The target is a restriction endonuclease S subunit from Bacillota.

Target sequence: MKMVRGGANDKVYQVEWKTLGEVCDVRDGTHDSPNKKAFGKYLITSKNVKNGSINFDSAYFISESDFDNINKRSKVDIDDLLFTMIGTVGEIAHITEEPDFAIKNVGLIKTQSRILARYLLHYLQSTYAKDYISSNSSKGSQVFLGLGKLRNFPIPYVEPKIQSRIVQVLDNFDTVCNDLNIGLPKEIELRQKQYEYFREKLLTFVAEGEYTESRVE

Starting minibinder: EDDDDDEDDDEEDREWKEFMKGFQKLKDEILDLKKQIKKIKDDDDDDEDKEEKKKRIEALWKKILDILRKMLEYALPFFIRMLLRQKIKKRKQ

All structures and binding effects here are computed predictions that only experiments could confirm.

## Step 1: Asp12 and Glu72

What do E12D and L72E do to the starting binder? The pair is predicted to bind better and becomes the template, the best design so far, on which new mutations are made. In the first helix, Asp12 keeps the salt bridge to target Arg165. In the second, Glu72 lies against target Tyr197 and Phe198, as leucine did. Binder Ile37 also gains target Ile182, but the contacts do not single out a cause.

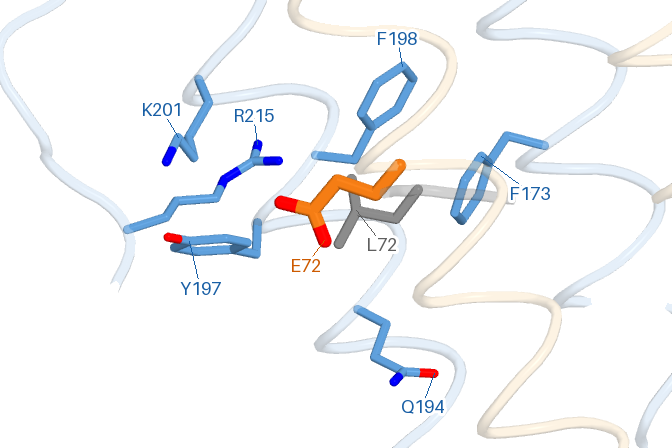
L72E near Tyr197, Phe198 and Lys201, with the old side chain gray, the new one orange and target residues blue. The close-ups each come from a single predicted structure, whose polar contacts are dashed; the discussion ignores those that don't recur across predictions.

## Step 2: Gln79 and Glu91

How do F79Q and R91E fare? This design scores below the template. Phe79, in the second helix, covers target Arg165, Ile166, Val169 and Leu202. Glutamine keeps Leu202 and hydrogen-bonds to the Arg165 backbone, probably a poor trade on so greasy a patch. Residue 91 also loses target Val12.

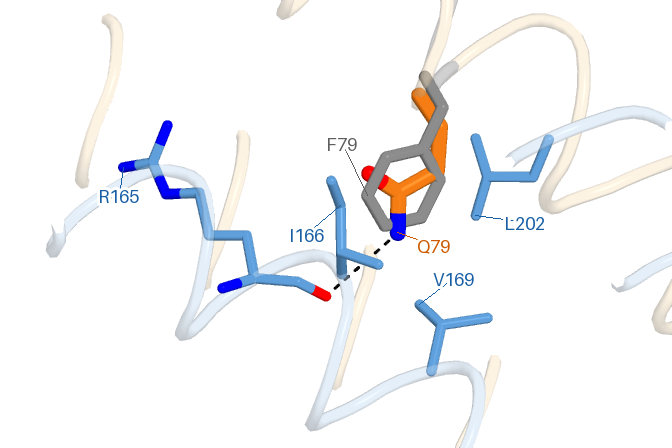
F79Q beside target Arg165, Ile166, Val169 and Leu202.

## Step 3: Arg38 and Val80

Do the conservative swaps K38R and I80V matter? Predicted binding is essentially unchanged, so the template stays. Arg38 rests on target Ile182, which lysine only grazed, and Val80 keeps target Phe205 while adding Tyr211. Extra contacts need not mean extra affinity.

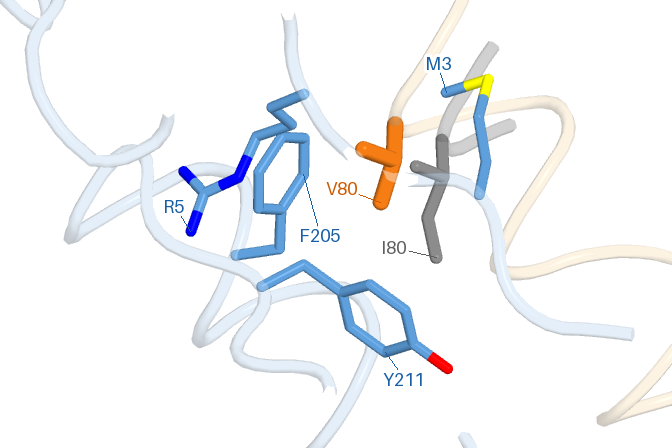
I80V beside target Phe205 and Tyr211.

## Step 4: Ala16 and Ile79

What happens with W16A and F79I? The design is predicted to bind far worse. Trp16, in the first helix, spans target Arg165, Gln168 and Val169, while alanine reaches only Arg165. Asp12 loses its salt bridge too. Since Ile79 keeps phenylalanine's partners, the missing tryptophan ring is the likelier cause.

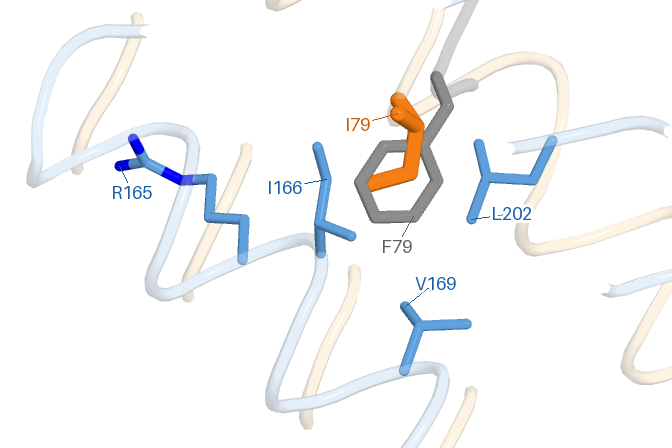
F79I among target Arg165, Ile166, Val169 and Leu202.

## Step 5: Phe71 and Arg73

And M71F with E73R? Together they are expected to reduce affinity. Phe71 extends methionine's contact with target Phe173 to Val169 and Phe198, but binder Phe23 loses Val169, suggesting that the new ring crowds its neighbor. Residue 73 has no lasting target contact in either form.

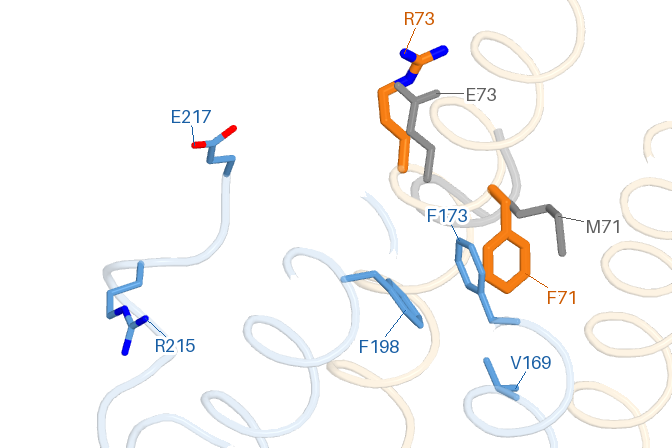
M71F and E73R, shown with target Val169, Phe173, Phe198, Arg215 and Glu217.

## Step 6: Glu12 and His79

Where do D12E and F79H lead? The result scores below the template. Glu12 now only brushes target Arg165, without a salt bridge. His79 keeps target Ile166 and Leu202 but lets go of Arg165 and Val169. As with glutamine, a more polar side chain may suit this patch poorly.

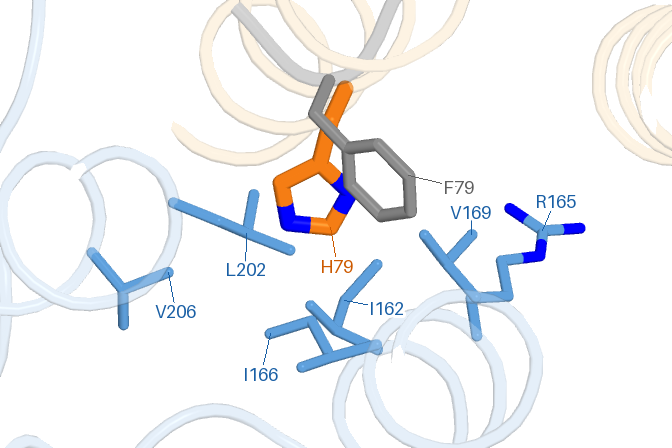
F79H near target Arg165, Ile166, Val169 and Leu202.

## Step 7: Phe76 and Trp79

What about larger rings, with L76F and F79W? They are expected to reduce affinity sharply. Trp79 retains the old partners, but Phe76 gives up leucine's contacts with target Phe198 and Leu202, keeping Lys201 and reaching Tyr211. Two bulky residues one turn apart may not fit.

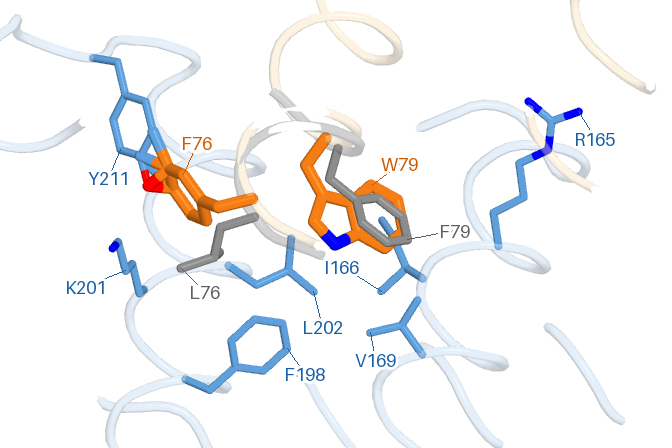
F79W and L76F, with target Val169, Phe198, Lys201, Leu202 and Tyr211.

## Step 8: Asp72 and Glu87

How does the binder respond to E72D and K87E? It is predicted to bind worse. The shorter Asp72 still touches target Tyr197 and Phe198. Glu87 stays on target Tyr13 but lacks lysine's hydrogen bond to the Gly209 backbone. Shorter reach or reversed charge could be responsible.

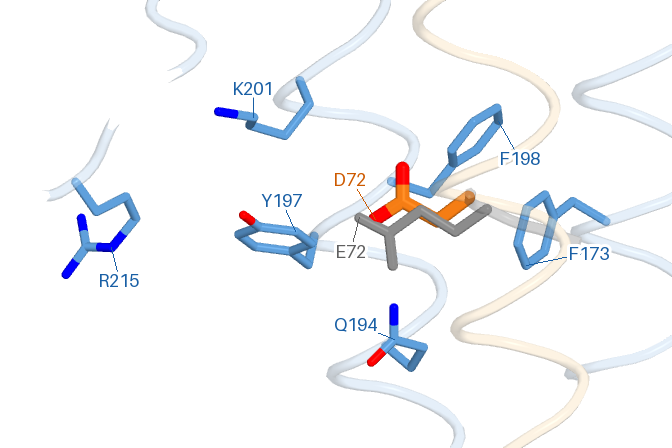
E72D near target Tyr197, Phe198 and Lys201.

## Step 9: Thr23 and Glu68

What follows from F23T and L68E? This variant scores far below the template. Phe23 lies on target Val169 and Phe173, whereas threonine only skims Asn172 and Phe173. Glu68 forms a salt bridge with target Arg191 but abandons leucine's contacts with Phe173 and Gln194. The charge pair apparently cannot repay the lost hydrophobic packing from both helices.

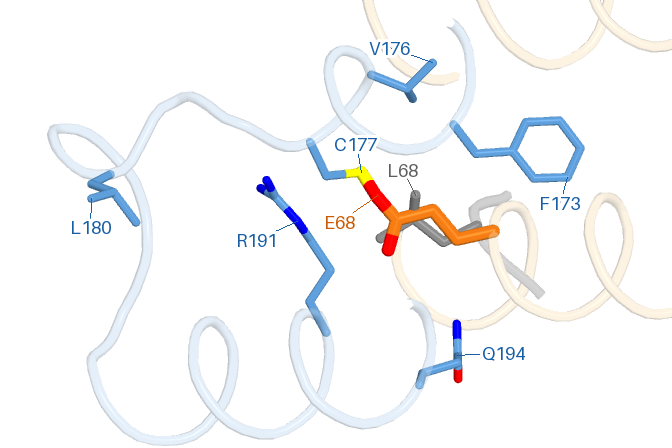
L68E among target Phe173, Val176, Arg191 and Gln194.

## Step 10: Tyr19 and Arg73

Does F19Y with E73R change the picture? The pair is expected to lower affinity. Tyr19 hardly meets target Val169, where phenylalanine sat firmly, and Asp12 loses its salt bridge. The added hydroxyl may be unwelcome beside valine. Arg73 again makes no stable contact, but it appears in both this step and step 5, so its charge could contribute.

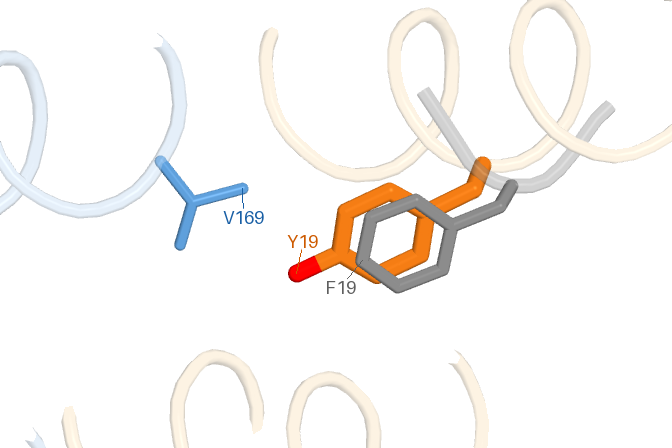
F19Y beside target Val169.

## Step 11: Arg65 and Ala87

What is the effect of L65R and K87A? The design scores about level with the template and is not carried forward. Arg65 gains a salt bridge to target Glu187 but sits against the like-charged Arg191, so the effects may cancel. Ala87 keeps target Tyr13 and drops the Gly209 hydrogen bond, suggesting that this bond alone does not explain step 8.

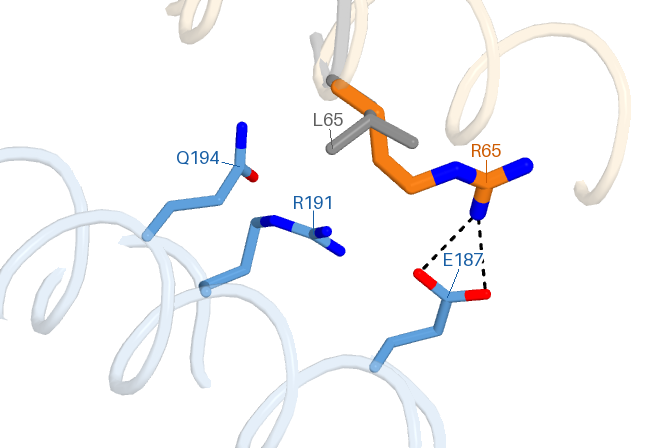
L65R with target Glu187, Arg191 and Gln194.

## Step 12: Ala30 and Asn61

What comes of two smaller residues, I30A and W61N? They are predicted to bind better, and this design becomes the template. Ala30 still touches target Val176, now joined by binder Leu31. Asn61 gives up tryptophan's contacts with target Leu180, Ile182 and Gly183, stays against Glu187 and hydrogen-bonds to Arg191. A polar residue plausibly suits these charged neighbors, though either mutation could drive the gain.

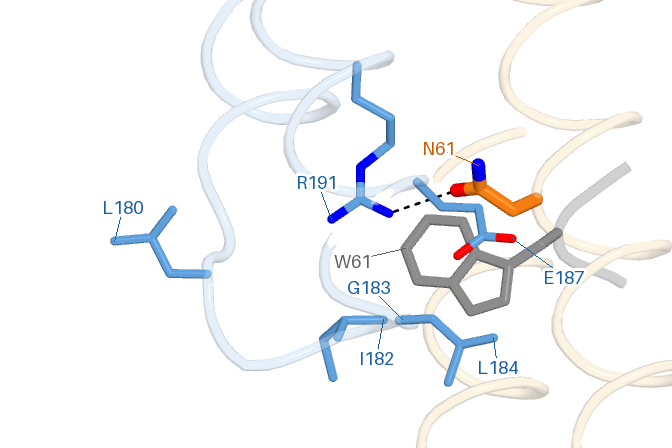
W61N near target Leu180, Ile182, Glu187 and Arg191.

## Step 13: Val57 and Phe68

How do I57V and L68F compare with the new template? They score below it. Val57 loses isoleucine's contact with target Leu184. Phe68 keeps leucine's partners and adds target Leu180, but binder Ala30 and Leu31 come off target Val176. The ring may nudge the first helix away.

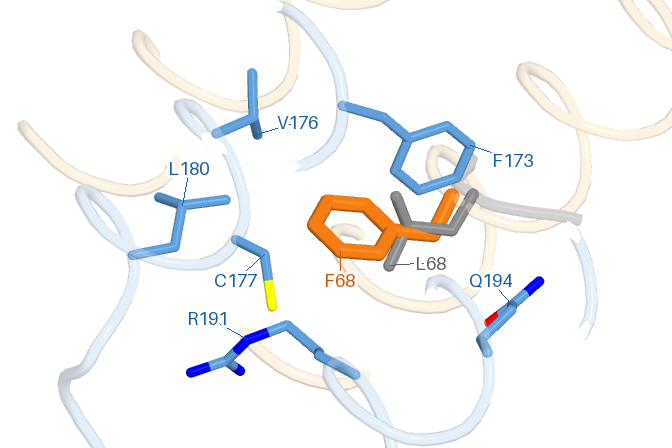
L68F among target Phe173, Val176, Cys177 and Leu180.

## Step 14: Ala34 and Lys58

What do K34A and E58K bring? Predicted affinity holds roughly steady, and the template is retained. Ala34 loses lysine's hydrogen bonds to the backbone of target Thr175 and Val176. Lys58 removes a like-charge pairing with target Glu187 but leaves Leu184. Losses and gains may offset each other.

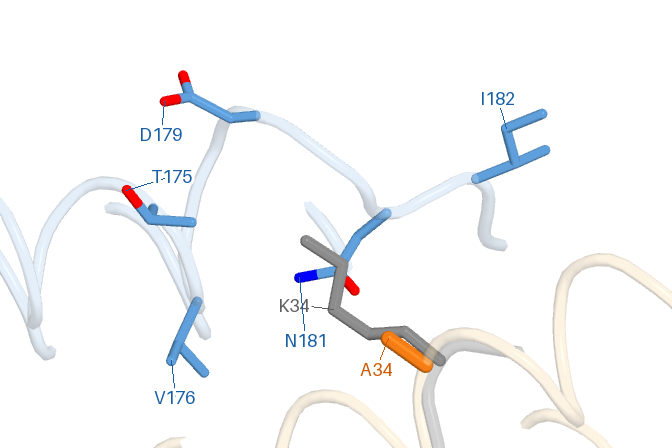
K34A near target Thr175, Val176, Asp179 and Ile182.

## Step 15: Gln41 and Ile79

What happens when K41Q accompanies F79I? The pair is expected to enhance affinity and is kept. Gln41 preserves lysine's hydrogen bond to the backbone of target Gly183, loses the one to Asn181, and settles against Ile182 and Gly183. Binder Lys34 gains a salt bridge to target Asp179. Ile79 touches only target Val169 and Leu202, yet is evidently tolerated, which further implicates W16A in step 4.

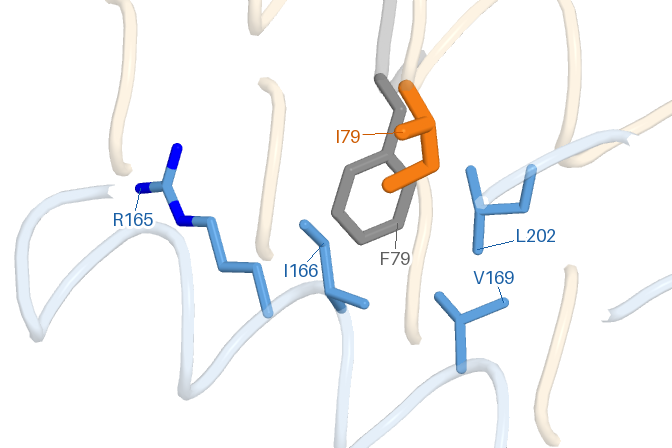
F79I with target Arg165, Ile166, Val169 and Leu202.

## The resulting design

The best design overall combines E12D, I30A, K41Q, W61N, L72E and F79I. It is predicted to bind far better than the start, with a confidently modelled interface.

Final sequence: EDDDDDEDDDEDDREWKEFMKGFQKLKDEALDLKKQIKKIQDDDDDDEDKEEKKKRIEALNKKILDILRKMEEYALPFIIRMLLRQKIKKRKQ

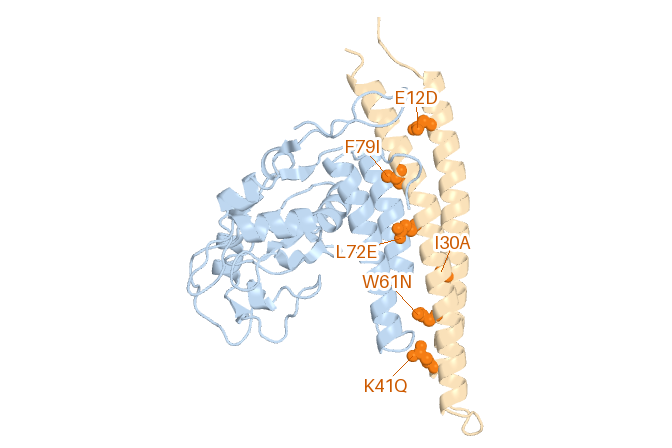
The final complex, with the target pale blue, the binder pale orange and side chains that differ from the start as orange spheres.

## What this target wants

Mutations came in pairs, so preferences at single positions are inferences. The predictions favor a hydrophobic core: large rings at binder Trp16, Phe19 and Phe23 around target Val169, and aliphatic side chains at Leu68, Met71 and Leu76 against target Phe173, Val176, Phe198 and Leu202. Position 79 accepts isoleucine or phenylalanine.

Around that core they favor well-placed polar groups. Binder Asp12 and Asp13 pair with target Lys161 and Arg165, Glu72 with Lys201, and Asn61 with Arg191, while Gln41 meets the loop at Gly183. Alanine suffices at position 30.

The predictions argue against shrinking Trp16 or Phe23, putting polar side chains at 19, 68 or 79, and adding ring bulk at 68, 71, 76 or 79. A new salt bridge appears to be a poor exchange for hydrophobic packing in the core.